The starting design is an 81-residue minibinder that meets its target, a phage tail collar domain-containing protein from Pseudomonadota, mainly through its third strand and its helix.

Target sequence: MAELYLGQIIQGGWNFAPAHTALCNGQLVPIQQNSALFALLGTTFGGNGVNNFALPDLRGRTPVHWGQGPGLSNYVIGQQAGVETETLLSTNLPAHNHSATFTSTSSFNASGVQPKASLQTPDNGTVLGHAVDLNQTGSAPAIYCPAGTATTIPLGGLNVAGTVTVGATGGNVPISTLQPYLAITFVITLTGIFPSRS

Starting design: DNSPDSVKVTLELGPDPDSDDPNILLLKITVEVVYKGKKQTFNYDFKLLKSQKDLEEEVIWLARIMARASIRKAISDVKNQ

Predicted complex (target, then binder):
Amino acid sequence: MAELYLGQIIQGGWNFAPAHTALCNGQLVPIQQNSALFALLGTTFGGNGVNNFALPDLRGRTPVHWGQGPGLSNYVIGQQAGVETETLLSTNLPAHNHSATFTSTSSFNASGVQPKASLQTPDNGTVLGHAVDLNQTGSAPAIYCPAGTATTIPLGGLNVAGTVTVGATGGNVPISTLQPYLAITFVITLTGIFPSRS
Amino acid sequence: DNSPDSVKVTLELGPDPDSDDPNILLLKITVEVVYKGKKQTFNYDFKLLKSQKDLEEEVIWLARIMARASIRKAISDVKNQ
Repeated sequence: MAELYLGQIIQGGWNFAPAHTALCNGQLVPIQQNSALFALLGTTFGGNGVNNFALPDLRGRTPVHWGQGPGLSNYVIGQQAGVETETLLSTNLPAHNHSATFTSTSSFNASGVQPKASLQTPDNGTVLGHAVDLNQTGSAPAIYCPAGTATTIPLGGLNVAGTVTVGATGGNVPISTLQPYLAITFVITLTGIFPSRS
Repeated sequence: DNSPDSVKVTLELGPDPDSDDPNILLLKITVEVVYKGKKQTFNYDFKLLKSQKDLEEEVIWLARIMARASIRKAISDVKNQ
């Protein structure tokens, strides 16, 4: 005959709390009806310690032994932590860049040879030509050629400046941190032998 | 003031009448708290092993815990009247 210890947490395959046990659902229970269990747990898992105290809540949680193992964090009995999902932010990523290439297609051209400049006013597609005084009358020089009439060469000194802005990407969709799991029943005994401290 | 007028703790330790195992003892703790003239009585039961080491230390420990809980409850009850 084996009588269970009071406050023992037991795993089972049933979907209910057997007699003299309660599901580990974090519920508040009255001290007056559960005084021996209160002497063991106190308010470690919650409650006000005057009228009630809380049982452990193991719904969706994996038990971890309290204390500190070598090279590990310290855990205090009753402590809860962890998350089921994580949203990555830009501050969570390693420093990185995206390649961007700015290729200028701009040029500033003038006629390198014939024909001579023949227009005083620019129009769509005209280019600078050789500066000439067409009639030697002291008039404004013609510096434009008709569109498509000249072999052109690039002029120096034209700079194309600007910035490339790379837009944000990503939707901030949470990712799951859950490992593969199988839910079973956890109960705590409400009656039994009081565990000895010695 | 949150000090009780008096606290009396009574302990009774003997065989558990609901068990045939002679190694199982029943500890009964009664705490009487008087606070602002109102007397309240609290009763607690514990199953202990006769064979456990330092049984007397465990009994005193339980009495201290339950006395403290009884005092808090008694004060709370008067303040919530």

All structures and binding effects here are computed rather than measured, and may be mistaken.

On the binder's third strand, Phe46 rests against target Ala36, Ala39 and Phe194, while Lys47 pairs its backbone with that of target Phe194 and forms a salt bridge with target Glu3. Binder Ile24, Leu48, Leu49 and Leu62 gather around Ile193 and Phe194 in the target's C-terminal loop. The binder's helix runs from target Arg197, past the helical residues Ser35, Phe38 and Ala39, to the target loop holding Gly49, Val50 and Asn51. This is the first working design.

Variant 1 is F42W+E58Q. Binder Phe42, on the third strand, has no consistent target contact, and Glu58, in the helix, forms a salt bridge with target Arg197. How does predicted affinity change?

Prediction: It rises, and both substitutions enter the working design. Trp42 also lacks a consistent contact, while Gln58 lies against target Phe194 and hydrogen-bonds to the backbone of Pro195. Binder Lys53 loses its hydrogen bond to target Ser198. The neutral amide may suit this loop better than a charge, though the paired change cannot assign credit.

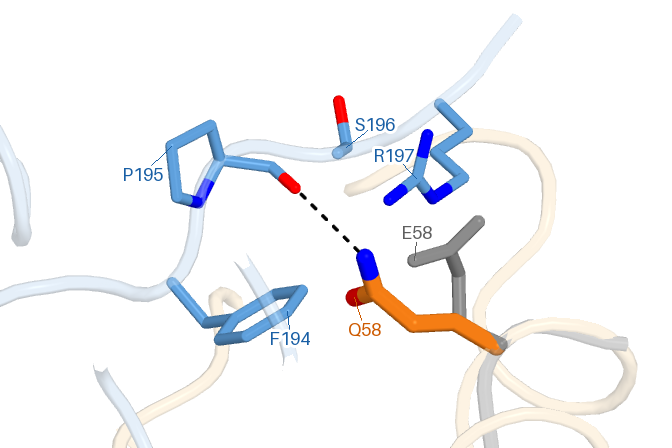
E58Q beside target Phe194, Pro195 and Arg197, with the old side chain gray, the new one orange and target residues blue. Dashes in these pictures mark polar contacts in a single prediction; a bond that most other predictions lack is treated as absent in the text.

Variant 2 is K47L. In the working design, Lys47 touches target Gly192 and Ile193 and shares a backbone hydrogen bond with Phe194. Where does the variant land relative to that design?

Prediction: On par in modelled binding, so Lys47 stays. Leucine keeps the same contacts, although binder Met66 loses its hold on target Ser35. The backbone bond, which either residue can supply, probably matters more here than the charge.

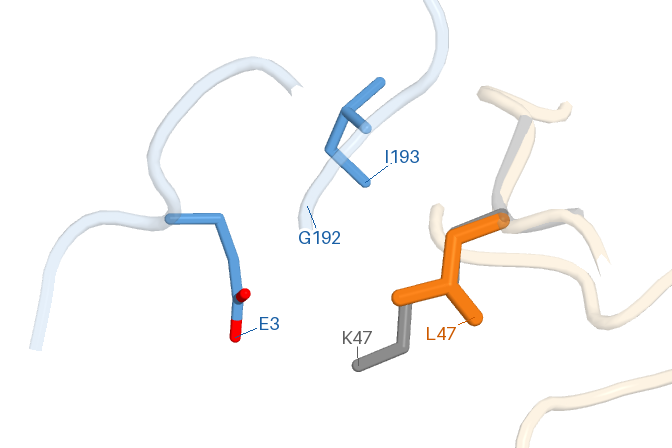
K47L with target Glu3, Gly192 and Ile193.

Variant 3 is Q58I+R72K, both in the binder's helix. Gln58 contacts target Phe194 and Pro195, and Arg72 hydrogen-bonds to the backbone of target Gly49. Is there any binding benefit?

Prediction: None. The pair is a large predicted liability and is dropped. No reliable bound arrangement emerges. Isoleucine has no side-chain hydrogen-bonding group and lysine has less reach than arginine, so either could be responsible.

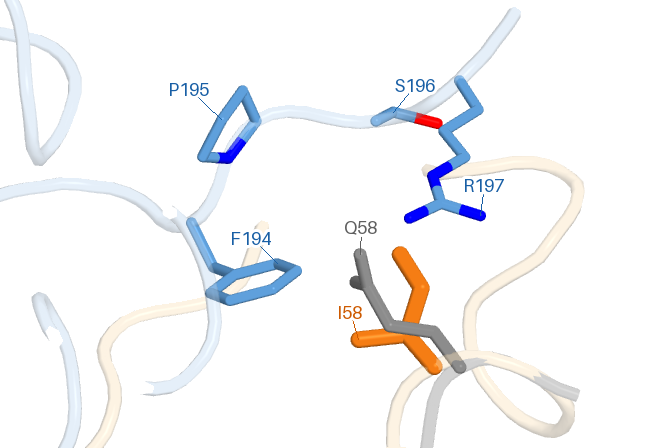
Q58I with target residues Phe194 through Arg197.

Variant 4 is F46Y. Binder Phe46 sits among target Ala36, Ala39 and Phe194. What does adding a hydroxyl do to binding?

Prediction: It severely impairs computed binding, and Phe46 is retained. The variant cannot be placed on the target with confidence. A likely reason is that this nonpolar patch offers the hydroxyl neither room nor a hydrogen-bond partner.

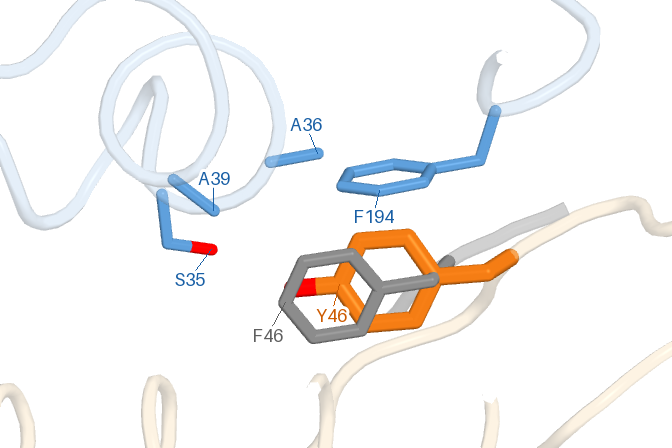
F46Y with target Ser35, Ala36, Ala39 and Phe194.

Variant 5 is D54S. Asp54, in a binder loop, only grazes target Arg197 and Ser198. What happens to predicted affinity?

Prediction: It holds about steady, and the working design is unchanged. Ser54 just brushes target Ser198. Such a glancing contact apparently gains little from a negative charge.

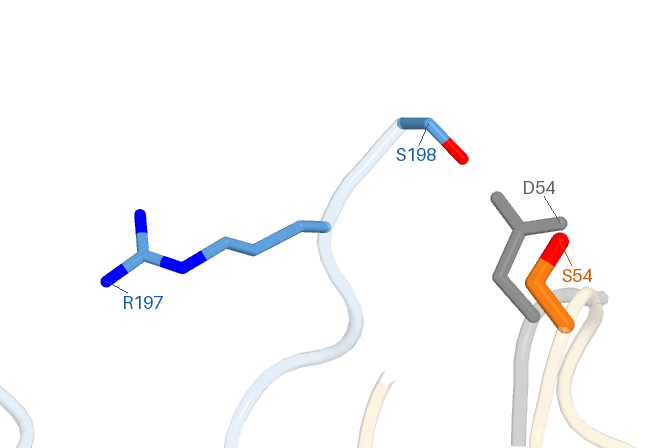
D54S near target Arg197 and Ser198.

Variant 6 is K47W+M66Q. Binder Lys47 runs alongside target Gly192 to Phe194, and Met66, in the helix, touches target Ser35. How does this variant compare with the working design?

Prediction: It falls far below in expected binding and is set aside. Its position on the target is too uncertain for contacts to be read. The bulky tryptophan might disturb the backbone pairing, or polar glutamine might be a poor replacement for methionine.

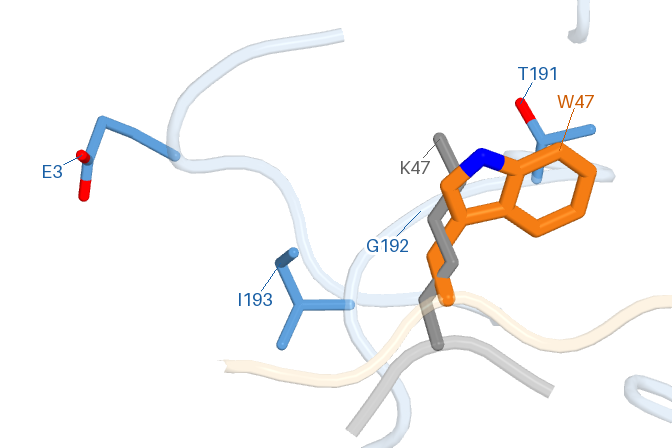
K47W with target Glu3, Thr191, Gly192 and Ile193.

Variant 7 is Q52N. Binder Gln52, in a loop, leans on target Ser196. Does the shorter amide bring any benefit?

Prediction: No clear benefit or harm is predicted, so Gln52 remains. Asn52 hydrogen-bonds to target Ser196, while binder Gln58 loses its packing against target Phe194. These changes may offset each other.

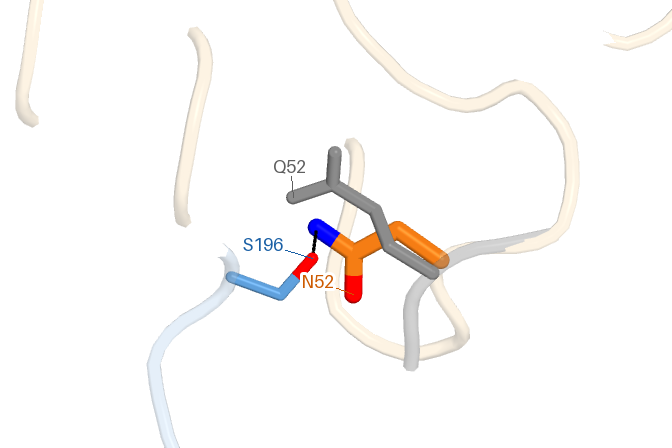
Q52N beside target Ser196.

Variant 8 is F46N+Q58W. Both original binder residues touch target Phe194. Phe46 also meets target Ala36 and Ala39, and Gln58 bonds to the backbone of target Pro195. What is the effect on binding?

Prediction: Modelled binding is greatly impaired, and neither substitution is kept. There is no dependable complex to inspect. Removing a nonpolar ring at one position and replacing a slim amide with a bulky ring at the other could each spoil the fit around target Phe194.

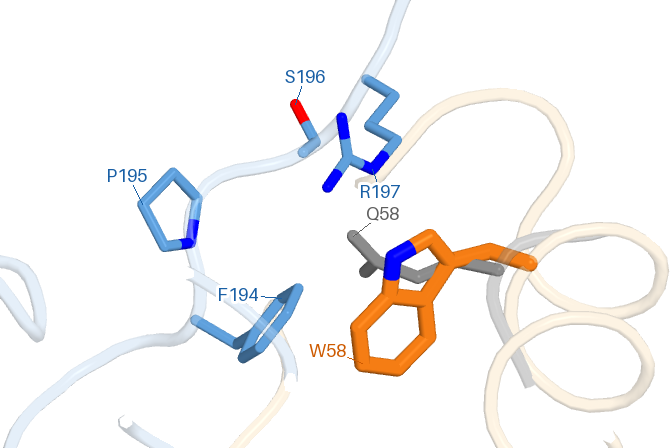
Q58W, overlaid on the working design's pose, with target Phe194 through Arg197.

Variant 9 is A69W+S76F. These small residues in the binder's helix scarcely reach the target, Ala69 at Phe38 and Ser76 at Val50. How does predicted affinity respond?

Prediction: It rises, and this becomes the working design. Trp69 nestles against target Ile31, Phe38 and Val50 and hydrogen-bonds to the backbone of Gly49 and Val50. Binder Phe76 also covers target Val50. Elsewhere, binder Asp54 gains a bond to the backbone of target Ser198, while binder Leu48 and Met66 loosen from target Phe194 and Ser35, respectively. The rings probably bury nonpolar surface that the small residues left open, but their separate shares are unknown.

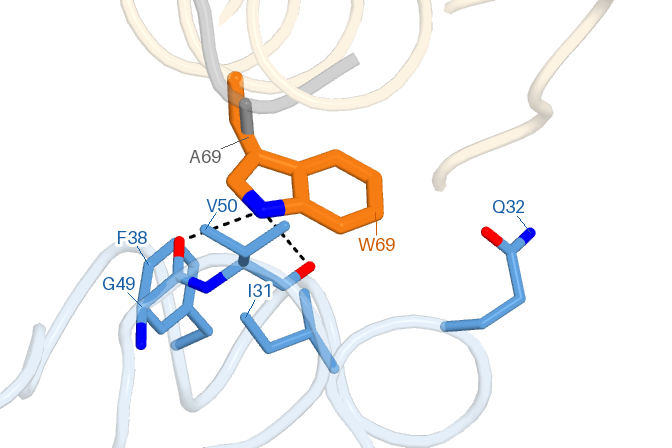
A69W with target Ile31, Gln32, Phe38, Gly49 and Val50.

Variant 10 is Y44R+M66A. Binder Tyr44, on the third strand, rests on target Ser35, and binder Met66 now only skims target Ser35 and Ala39. Where does the variant stand against the working design?

Prediction: Far below it in computed binding, so it is discarded. Arg44 still meets target Ser35, Ala66 has no lasting contact, and binder Leu48 returns to target Phe194. These modest shifts do not explain so large a drop. The added charge or a cavity left by methionine might.

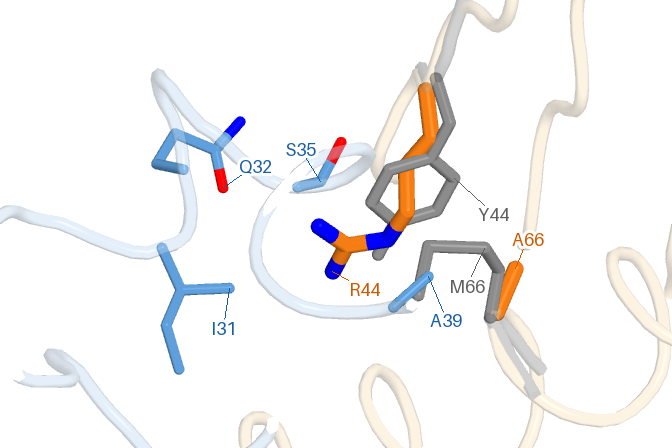
Y44R+M66A with target Ile31, Gln32, Ser35 and Ala39.

Variant 11 is Q58E, restoring the starting residue. Binder Gln58 touches target Phe194 and bonds to the backbone of Pro195. Is there any benefit in bringing back the charge?

Prediction: None. It is a predicted liability, and Gln58 stays. Glu58 lies against target Phe194 and Arg197 but lacks the Pro195 bond. Binder Asp54 loses hydrogen bonds to target Ser196 and Ser198, although binder Leu48 regains target Phe194. This single change supports a role for glutamine itself, plausibly because its amide can donate a hydrogen bond to a backbone carbonyl and a carboxylate cannot.

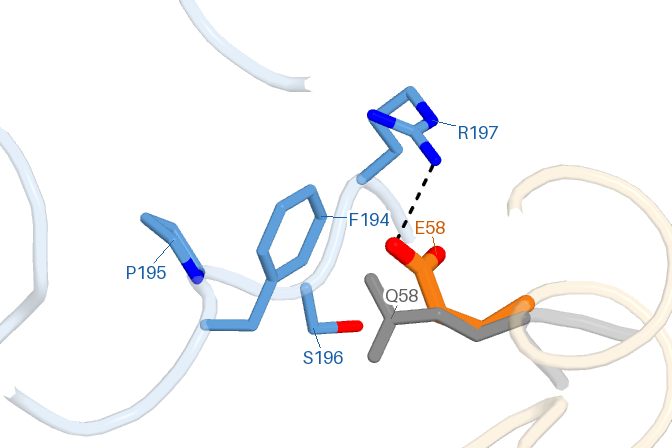
Q58E with target Phe194, Pro195, Ser196 and Arg197.

Variant 12 is F46Y+W69F. Binder Phe46 contacts target Ala36 and Phe194. Binder Trp69 covers target Ile31, Phe38 and Val50 and bonds to the backbone of Gly49 and Val50. What do these aromatic exchanges do to binding?

Prediction: They sharply weaken expected binding and are not adopted. The binder finds no convincing placement. Phenylalanine lacks tryptophan's ring NH, but F46Y alone is already very damaging in variant 4, so the cost of W69F cannot be judged.

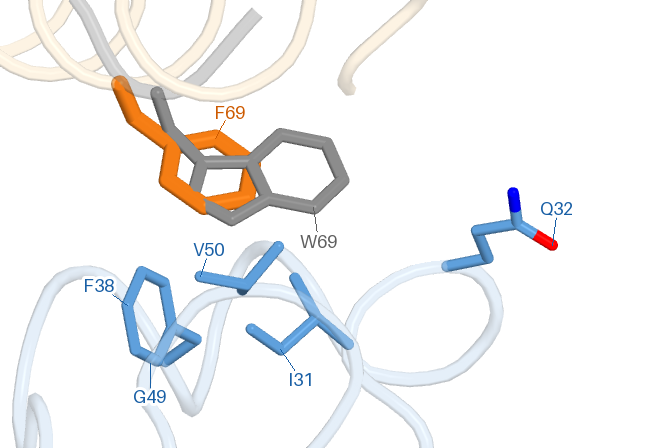
W69F with target Ile31, Gln32, Phe38, Gly49 and Val50.

Variant 13 is W61S. Trp61, in the binder's helix, lies against target Phe194 and Arg197. What change in predicted affinity follows?

Prediction: Essentially none, and the working design keeps Trp61. Ser61 makes no regular target contact, and binder Asp54 loses its bond to the backbone of target Ser198. The large ring seems dispensable, perhaps because other binder residues already surround target Phe194.

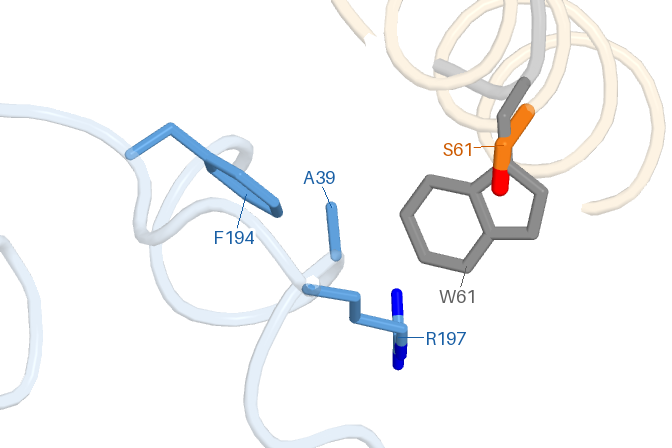
W61S with target Ala39, Phe194 and Arg197.

Variant 14 is F46I. The ring of binder Phe46 spans target Ala36 and Phe194. Where does a branched aliphatic residue leave the variant relative to the working design?

Prediction: Far below it in modelled affinity, so Phe46 stays. Ile46 keeps target Phe194 but loses Ala36, and renewed contact between binder Leu48 and target Phe194 does not compensate. Hydrophobicity alone appears insufficient without the ring's reach and flat shape.

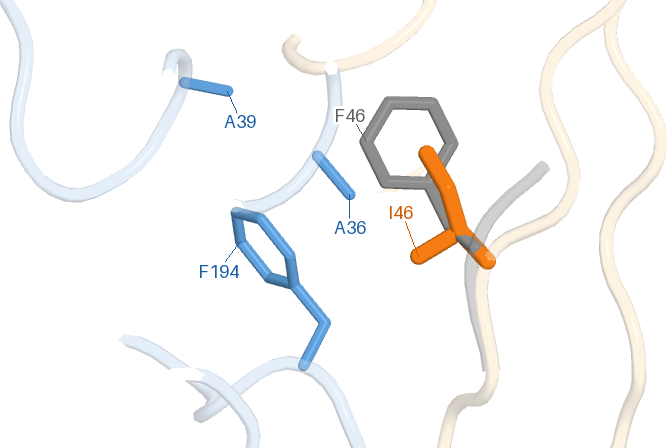
F46I with target Ala36, Ala39 and Phe194.

Variant 15 is I65E+F76A. In the binder's helix, Ile65 sits on target Ala39 and Phe76 on target Val50. Does binding benefit?

Prediction: No, the pair is a computed liability and is left behind. Glu65 has no persistent target contact, and Ala76 hardly reaches target Val50. Lost nonpolar packing is the likely cause, at either position or both.

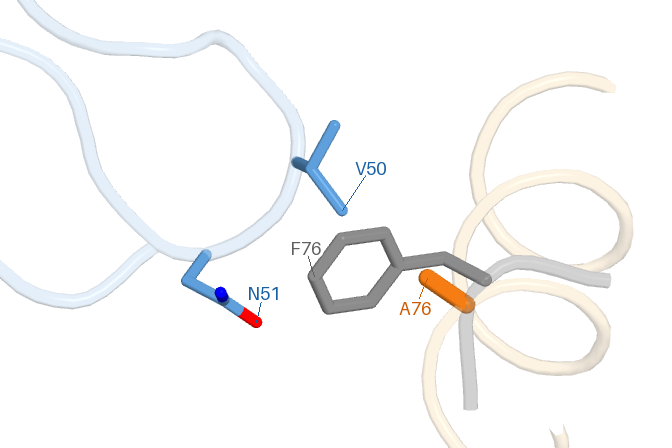
F76A beside target Val50 and Asn51.

Variant 16 is F46N, this time alone. Binder Phe46 bridges target Ala36 and Phe194. What does a small polar side chain here do to binding?

Prediction: It greatly impairs predicted binding and is rejected. Asn46 makes only faint contact with those two target residues. Together with the tyrosine and isoleucine results, this suggests a site that selects for both the shape and the nonpolar character of phenylalanine.

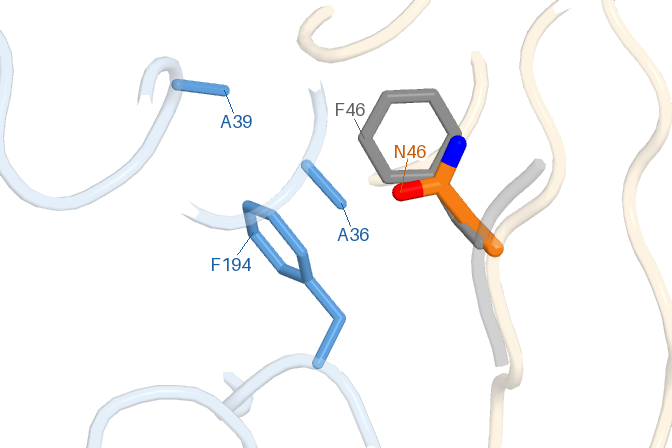
F46N with target Ala36, Ala39 and Phe194.

Variant 17 is M66L. Binder Met66 lightly brushes target Ser35 and Ala39. How is predicted affinity affected?

Prediction: It falls steeply, and Met66 is retained. Leu66 has no stable target contact, while binder Trp42 and Lys73 gain contacts with target Gln32 and Asn51, respectively. The contacts do not account for the size of the loss. Flexible, unbranched methionine may fit between the binder's helix and strand in a way that supports the binding face, which would also agree with the variants containing M66Q and M66A.

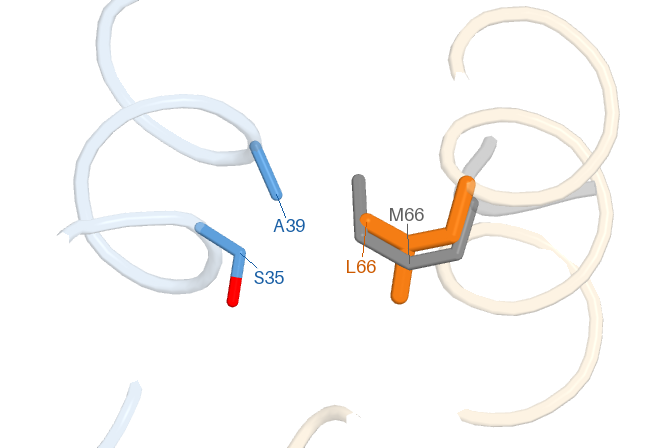
M66L near target Ser35 and Ala39.

Variant 18 is Y44F. Binder Tyr44 rests against target Ser35. Where does the variant land relative to the working design?

Prediction: Above it in computed binding, and the substitution is kept. Phe44 touches the same target residue, so its contacts leave the gain unexplained. Possibly the tyrosine hydroxyl is partly buried without a good partner.

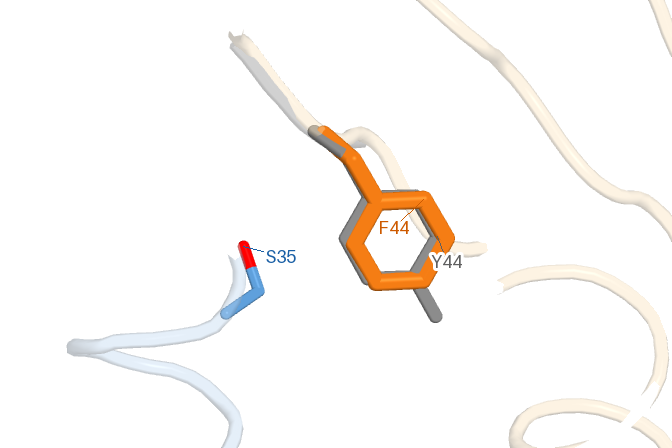
Y44F beside target Ser35.

The best design overall is variant 18, which carries F42W+Y44F+E58Q+A69W+S76F relative to the start and is predicted to bind far better.

Final design: DNSPDSVKVTLELGPDPDSDDPNILLLKITVEVVYKGKKQTWNFDFKLLKSQKDLEEQVIWLARIMARWSIRKAIFDVKNQ

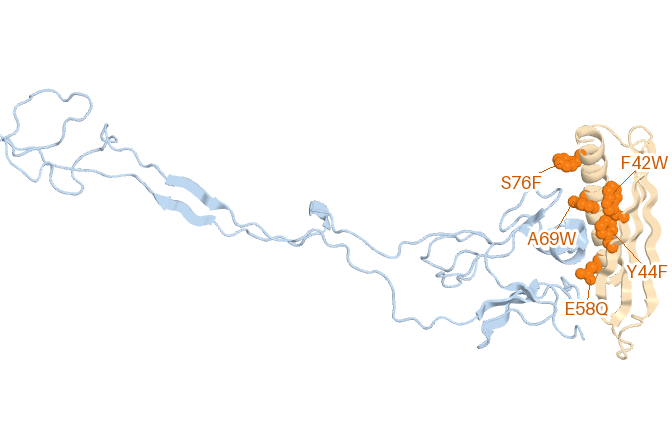
The whole final complex, with the target pale blue, the binder pale orange and side chains that differ from the start as orange spheres.

The predictions favor a binder that covers two largely nonpolar patches. At the first, binder Phe46 joins target Ala36 and Ala39 to Phe194, with Ile24, Leu48, Leu49, Leu62 and Ile65 of the binder supplying aliphatic packing nearby. Binder position 47 pairs its backbone with target Phe194 as either lysine or leucine, and position 58 does best with glutamine, which bonds to the backbone of target Pro195.

At the second patch, around target Ile31, Phe38 and Val50, the predictions favor large aromatic residues. Binder Trp69 and Phe76 help as a pair, with the tryptophan also bonding to the target's loop backbone. Near target Ser35, the preferred binder residues are phenylalanine at 44 and methionine at 66, despite the latter's slight contact.

The changes to avoid, as modelled, are tyrosine, isoleucine or asparagine at binder position 46, replacement of Met66, glutamate at 58, and removal of the nonpolar side chains at 65 and 76 together. Binder positions 52, 54 and 61 look more forgiving, each accepting the one smaller polar residue tried there with little change in predicted affinity.